# Nanobody replacements at the surface of ribosomal protein bS16

A valine ends the target chain, its branched, nonpolar side chain following a helical stretch rich in charged residues. The target is bS16, a protein of the small ribosomal subunit in Enterobacterales, and the binder is a nanobody (VHH). Every structure and binding change described here is computed, and none is measured.

Target sequence: MVRIRLALYGTKKRPFYKMVVADSRFSRDGRFIEKLGHFNPVSKCQNSTLKLNLNRIEYWQGKGAQISKRSQKLIKLFNKKEDTV

Starting nanobody: QVQLQESGGGLVQAGGSLRLSCAASGTSVSESVSGWYRQAPGKERELVASITSLGRTKYADSVKGRFTISRDNAKNTVYLQMNSLKPEDTAVYYCAVRELELYLGYLPEPYWGQGTQVTVSS

The predicted pose of the binder on its target:
């Protein structure tokens, strides 16, 4: 089974996340099949950023990938902003 | 550096067709929202057509059924097919591309091309 989830690459004080699709049997922060975007929460040293590849997310959803709750929230937020040029 | 290069404008008789192209570099149209605006002399710039990263399109009422926006992700290019052209379509047409990366919850301002003139004669 494949799952869309966040993988931590920063520290607890300065988190940096990649949104990835991975086999659910892999370790949460280990191997993954494809990077789908990134999420950098706000910190003292950086502004919050969020970028997602909606086309690849839609592709993996069509292949039956499950989506973690945190990933669902970020995807929903990102979708609300995609409506005008 | 992002550059948008428009082409395909010109002079055409009413009822004719033109195809505008917008070749992008330094950004990906497949991960962006792209569109065409136009500005006639003495008027404000108006949205003509847009296409989202998922391929959803929107059109101004004045061009529905006559214009079609599309893109070729492999060529990183956005197109505007303009059919059944009318004198009132005469304007400078601008390509716009907005990257989908949120900063503090907001999208950045779009990049703009330099414009291509479309003139429709009677």
């Amino acid at each position: 089974m494949v799952r869309i989830r966040l993988a931590l690459y920063g520290t607890k004080k300065r988190p940096f996340y990649k949104m990835v699709v991975a086999d659910s049997r892999f370790s949460r922060d280990g191997r993954f099949i494809e990077k789908l975007g990134h999420f950098n929460p706000v910190s003292k040293c950086q502004n919050s950023t969020l970028k997602l590849n909606l086309n690849r997310i839609e592709y993996w959803q069509g292949k039956g990938a499950q989506i973690s709750k945190r990933s669902q929230k970020l995807i929903k937020l990102f979708n609300k902003k995609e409506d005008t040029v | 550096q992002v550059q948008l290069q428009e082409s395909g404008g010109g002079l055409v008789q009413a009822g004719g067709s033109l195809r505008l192209s917008c070749a992008a570099s330094g950004t990906s149209v497949s991960e962006s929202v792209s569109g065409w605006y136009r500005q006639a002399p003495g008027k404000e710039r108006e949205l003509v057509a847009s296409i989202t990263s998922l391929g959803r399109t929107k059109y101004a009422d004045s061009v529905k059924g006559r214009f079609t926006i599309s893109r070729d992700n492999a060529k990183n290019t956005v197109y505007l097919q303009m059919n059944s052209l009318k004198p009132e379509d005469t304007a400078v047409y601008y390509c716009a591309v907005r990257e989908l990366e949120l900063y503090l919850g907001y999208l950045p301002e779009p990049y703009w091309g330099q414009g291509t003139q479309v003139t429709v004669s009677s």

Residues are numbered sequentially along each chain, without an antibody numbering scheme. Each mutant is compared with the parent sequence, meaning the best design at that point. The starting nanobody has no reliably predicted position on the target.

## 1. R98F

Given R98F, the mutant is expected to surpass the parent sequence in binding the target by a wide margin. The nanobody now takes up a defined position, with F98 in CDR3 resting against the target's terminal V85. An uncharged ring plausibly suits that valine better than a flexible, charged arginine, although there is no dependable earlier structure for comparison. R98F is carried forward.

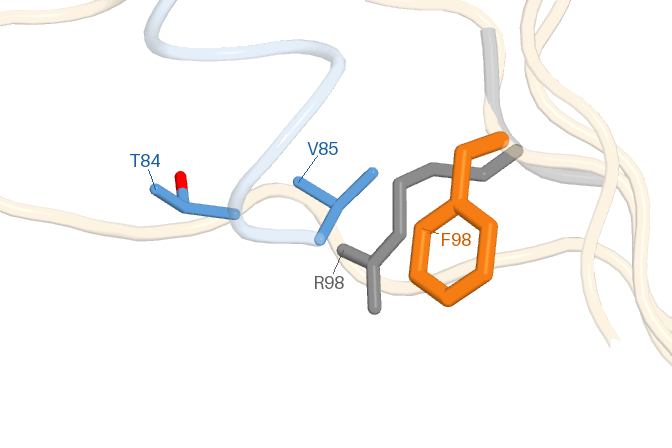
R98F near target T84 and V85, with the old side chain gray, the new one orange and target residues blue. Each close-up shows one of several predicted models, with close polar atoms joined by dashes; the text counts only contacts that most of the models share.

## 2. R56K+E101L

If we introduce R56K+E101L, the prediction is looser binding. In CDR2, lysine preserves the salt bridge that R56 makes with target D83. In CDR3, E101 hydrogen-bonds to target H38 and T49, whereas leucine lies against F78, K81 and E82 and pairs its backbone with L50. The loss of the polar contacts is the likelier cause, but the replacements are not tested separately. Neither is kept.

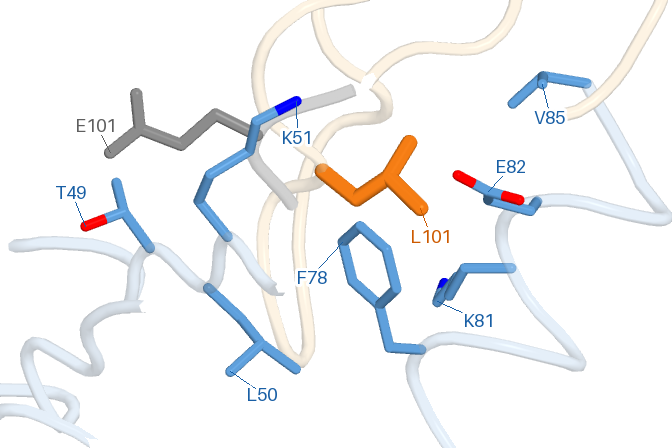
E101L with target T49, L50, K51, F78, K81, E82 and V85.

## 3. L102V

What L102V does is leave predicted binding about as it was. The binder's L102 makes a backbone hydrogen bond with target L50 and nestles among the side chains of L50, L77, F78 and K81. The shorter valine retains the backbone bond and still meets F78 and K81, which suggests that reaching L50 and L77 with this side chain is dispensable. The parent sequence stays.

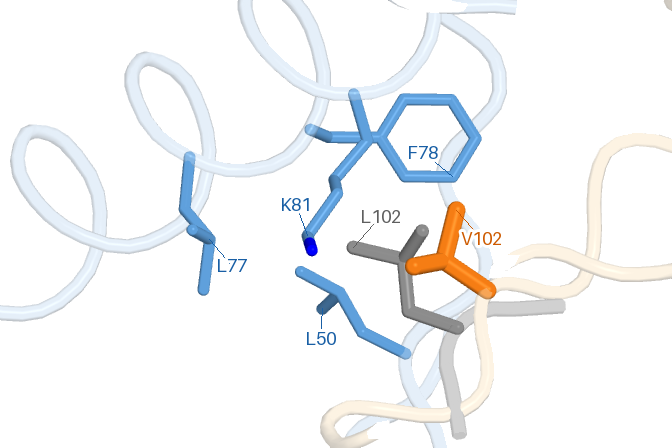
L102V with target L50, L77, F78 and K81.

## 4. L102F

With L102F, the mutant is expected to roughly equal the parent sequence. The ring keeps contact with target F78 and K81, trading L50 and L77 for E82, while the backbone bond to L50 persists. Binder L104 also settles against target S48 and L50 and forms a backbone bond with S48, to no net benefit. Position 102 appears to accept nonpolar side chains of quite different sizes. Leucine is retained.

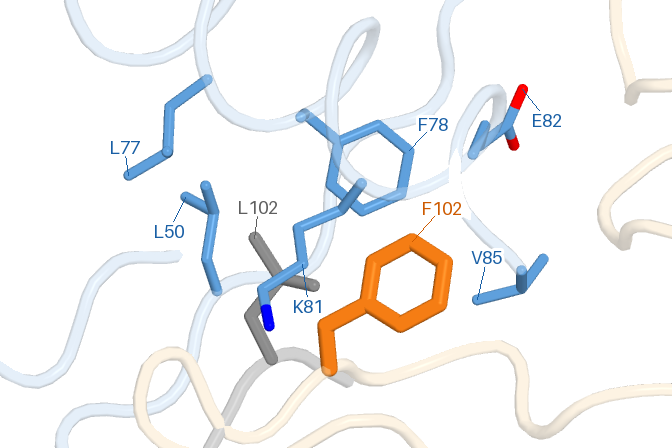
L102F with target L50, L77, F78, K81, E82 and V85.

## 5. K58M

When we introduce K58M, the model predicts much looser binding. The amino group of K58 in CDR2 hydrogen-bonds to the backbone of target D83 and V85. Methionine has a similar reach but cannot donate such bonds, and it makes no lasting contact. Binder E101 also loses its bond to target T49 and gains a backbone-mediated one to K81. The target's chain end seems to need a positive hydrogen-bond donor, and K58 stays.

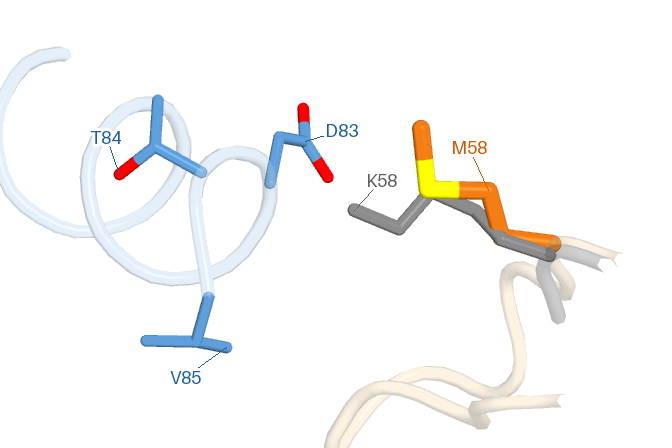
K58M with target D83, T84 and V85.

## 6. L54R+L104P

The modelled effect of L54R+L104P is a large reduction in binding. The nanobody's L54, in CDR2, lies against the target's L54, N55 and E58; arginine keeps the leucine contact and bonds to N79. Binder L104 only grazes target S48, whereas proline meets S43, K44 and C45. Binder E101 also leaves target H38 and T49 for S48, and binder L102 gains a backbone bond with T49.

Proline restricts the backbone and lacks an amide hydrogen, so it may be rearranging CDR3, though the arginine could share the blame. Both are discarded.

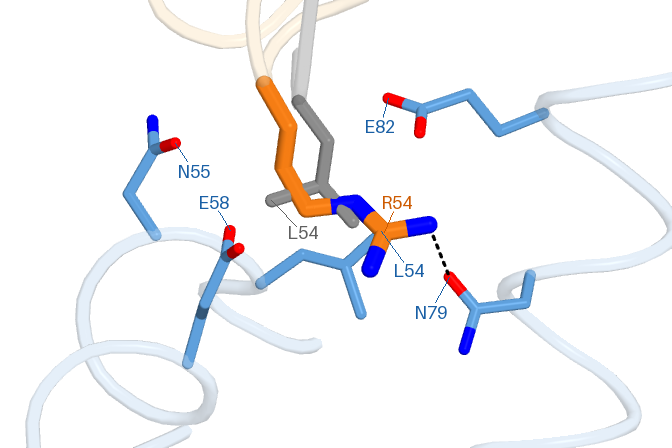
L54R with target L54, N55, E58, N79 and E82.

## 7. Y103L+L104V

Given Y103L+L104V, the mutant should about match the parent sequence in predicted binding. Binder Y103 rests on target T49, while leucine turns to N47 and bonds through its backbone to K81. V104 remains peripheral, brushing target S48, L77 and K81. Among other adjustments, binder E101 loses its bond to T49 but leans against H38, and binder Y106 gains a backbone bond to K81. These changes may offset one another, and the parent sequence stands.

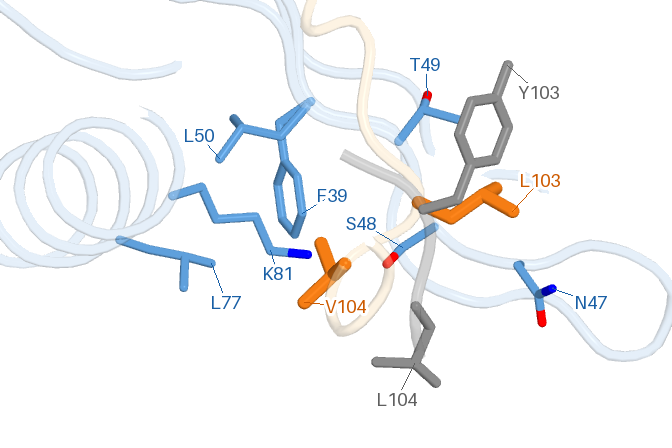
Y103L+L104V with target F39, N47, S48, T49, L50, L77 and K81.

## 8. F98R+E101Y

If we introduce F98R+E101Y, we expect far looser binding. The restored arginine still touches target V85, so contact alone does not distinguish it from phenylalanine. Y101 lies against target T49 and K51 without the glutamate's hydrogen bonds to H38 and T49. New polar contacts, including a salt bridge from binder E31 to target K51, evidently do not compensate. Reversing the first gain could account for much of the loss, but the tyrosine's share is unknown. Neither is adopted.

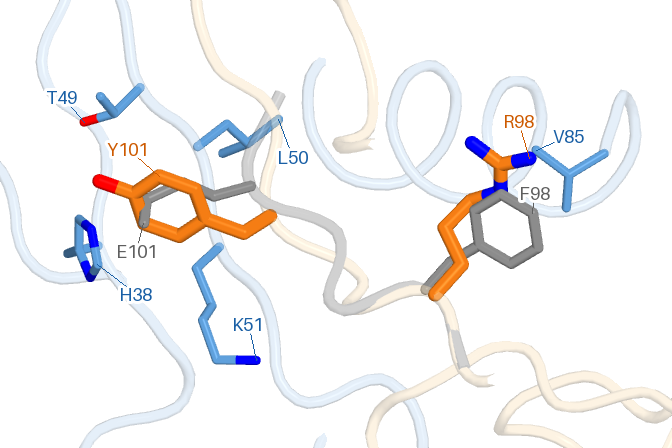
F98R+E101Y with target H38, T49, L50, K51 and V85.

## 9. S53F

What S53F does, in the prediction, is sharply reduce binding. S53 in CDR2 sits close to the target, bonding through its backbone to N55 and E82 and through its hydroxyl to E82. With phenylalanine, the nanobody can no longer be placed reliably. The ring removes the hydroxyl and probably cannot fit the space that serine occupies, so serine stays.

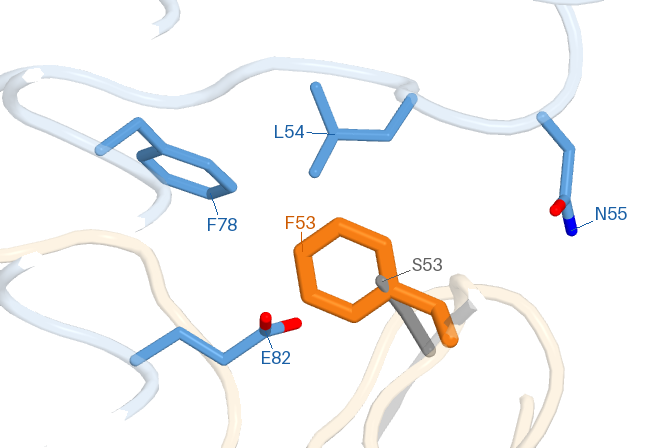
S53F with target L54, N55, F78 and E82.

## 10. Y106R

Carrying Y106R, the mutant is expected to bind about as well as the parent sequence. Neither side chain at this CDR3 position engages the target persistently, which may explain why adding a charge matters so little. Binder E101 loses its bond to target T49 without evident cost. The replacement is not kept.

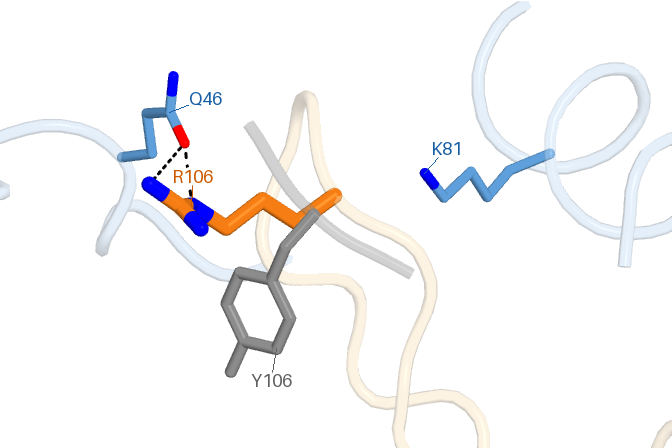
Y106R with target Q46 and K81.

## 11. V33R+Y103S

When V33R+Y103S is introduced, computed binding becomes much looser. V33 in CDR1 fits against target E82 and V85; arginine still touches V85 and hydrogen-bonds to the backbone at those positions. Binder S103 only skims target S48, T49 and K81, where tyrosine rested on T49. Binder L100 moves from target F78 and E82 to K51, and binder L104 pairs with S48.

Crowding by the arginine and loss of the tyrosine ring are both possible causes, and the contacts do not decide between them. The parent sequence is unchanged.

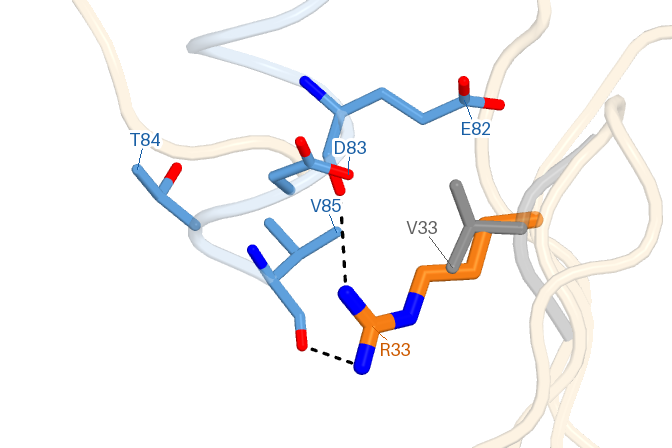
V33R with target E82, D83, T84 and V85.

## 12. L102I+Y103R

The predicted effect of L102I+Y103R is a large boost in binding. Binder I102 keeps the backbone bond to target L50 and fits against L50, F78 and K81, giving up L77. Binder R103 makes only glancing contact with the target from Q46 to T49 and at K81. Binder L104 pairs its backbone with S48, and binder L100 moves from F78 and E82 to K51.

Branched isoleucine favors an extended backbone and may help CDR3 lie along the target's strand. However, the shifts at L100 and L104 also occur in mutant 11, so they cannot alone explain the gain, and neither replacement can be credited individually. Both join R98F in the new parent sequence.

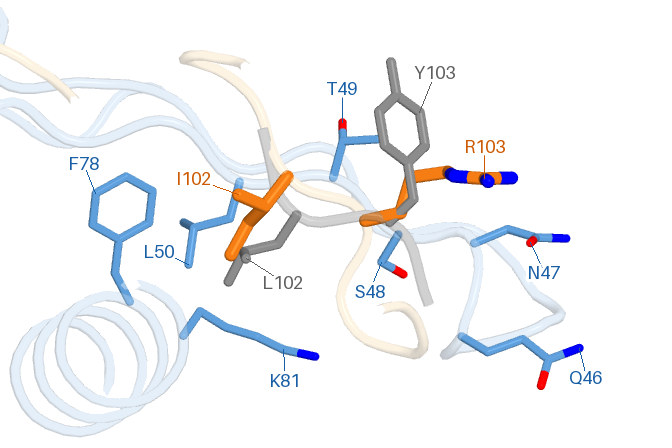
L102I+Y103R with target Q46, N47, S48, T49, L50, F78 and K81.

## 13. P108G

Given P108G, the mutant is expected to fall far short of the parent sequence. P108 in CDR3 rests against target V85, and glycine loses that contact. Binder L104 also detaches from target S48, while binder L100 swings from K51 to F78 and K81. Proline probably both covers the valine and stiffens the loop, neither of which glycine can do. P108 is retained.

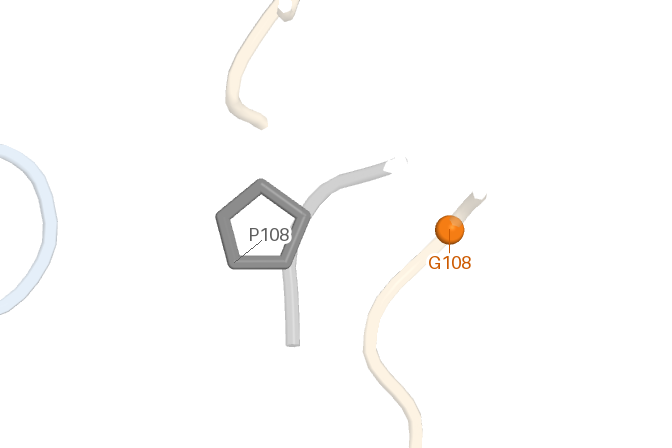
P108G, with the old binder laid onto the new pose and no target residue close enough to be drawn.

## 14. E101F

If we introduce E101F, the forecast is much looser binding. Binder E101 hydrogen-bonds to target H38 and T49 and lies against T49 and K51; phenylalanine keeps only a nonpolar contact with T49. Further along CDR3, L104, G105 and Y106 lose their bonds to target K81, Q46 and N47, respectively. This isolated replacement suggests that the carboxylate suits the polar strand surface and helps position the loop, consistent with mutants 2 and 8. Glutamate stays.

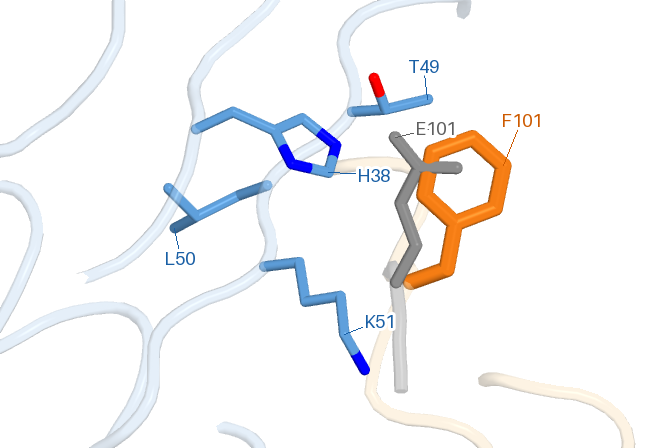
E101F with target H38, T49, L50 and K51.

## 15. Y106F

What Y106F does is leave modelled binding essentially steady. In the current parent sequence, Y106 rests on target Q46, hydrogen-bonds to N47 and bonds through its backbone to K81. Phenylalanine gives up only the N47 bond, so the hydroxyl appears to contribute little. Tyrosine remains in place.

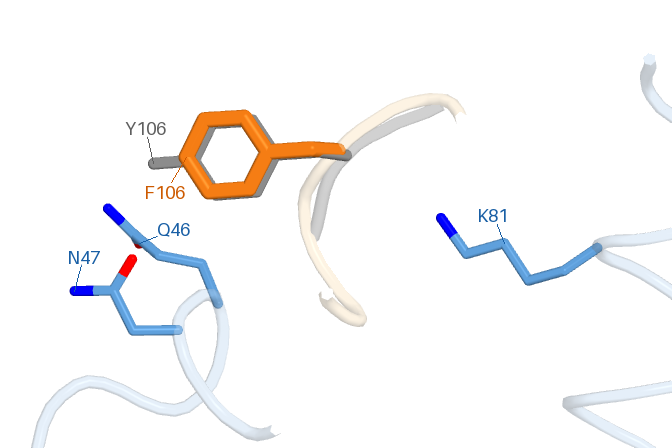
Y106F with target Q46, N47 and K81.

## 16. L54Y+L107T

With L54Y+L107T, the mutant is expected to fall short of the parent sequence. Binder Y54 still meets the target's L54 and gains a hydrogen bond to D83, but leaves N55 and E58, and nearby binder R56 loses its bond to target N79. Position 107 in CDR3 stays marginal, brushing target K81 and V85 instead of K81 and T84. A poorer fit of the bulkier tyrosine is plausible, though not isolated. Both replacements are dropped.

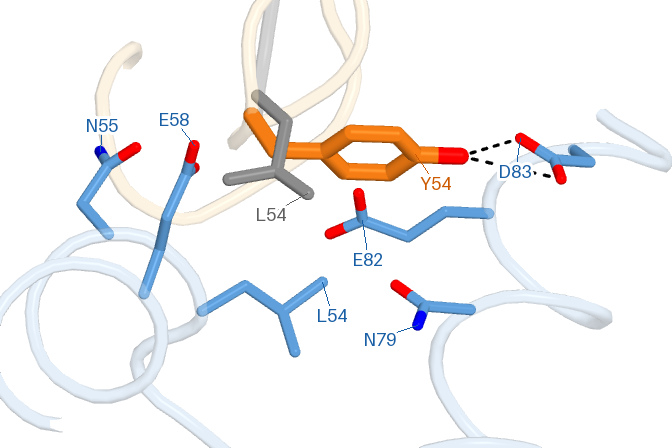
L54Y with target L54, N55, E58, N79, E82 and D83.

## 17. L100F

When we introduce L100F, predicted binding loosens. Binder L100 lies against target K51, whereas phenylalanine turns toward F78, K81, E82 and V85. The broader contact does not explain the decline, although the larger ring may sit awkwardly against the helix. Leucine is kept.

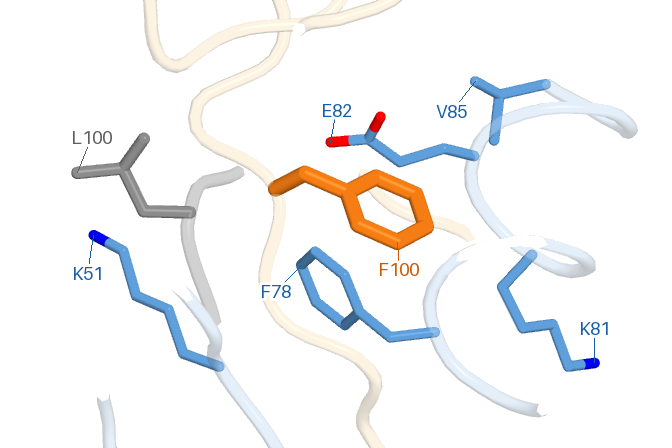
L100F with target K51, F78, K81, E82 and V85.

## The best design and what the target favors

The best design is mutant 12, which carries R98F+L102I+Y103R. It is predicted to bind far better than the starting nanobody, with a confidently modelled interface.

Final sequence: QVQLQESGGGLVQAGGSLRLSCAASGTSVSESVSGWYRQAPGKERELVASITSLGRTKYADSVKGRFTISRDNAKNTVYLQMNSLKPEDTAVYYCAVFELEIRLGYLPEPYWGQGTQVTVSS

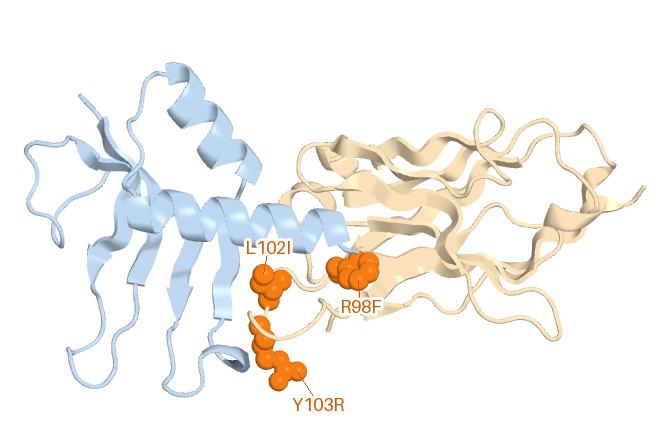
The whole final complex, with the target pale blue, the binder pale orange and side chains that differ from the start as orange spheres.

At the target's chain end, the predictions favor nonpolar cover for V85, supplied by binder F98, P108 and V33, with binder K58 donating hydrogen bonds to the nearby backbone. Binder R56 adds a salt bridge to target D83. Beside target N55 and E82, they favor a small hydroxyl-bearing residue at binder position 53. Leucine at binder position 54 fares better than arginine or tyrosine, although those appear only in double mutants.

Along the target's strand, the predictions favor glutamate at binder position 101, facing H38 and T49, and a nonpolar residue at 102 that pairs its backbone with L50 and lies against F78 and K81. Isoleucine at 102 together with arginine at 103 is the best combination tried, while binder position 106 tolerates change.

The predictions argue against aromatic rings at binder positions 53, 100 and 101, removal of the charge at 58, and glycine at 108. They also caution against counting on added contacts, since several mutants gain hydrogen bonds or nonpolar neighbors and are still predicted to bind less well.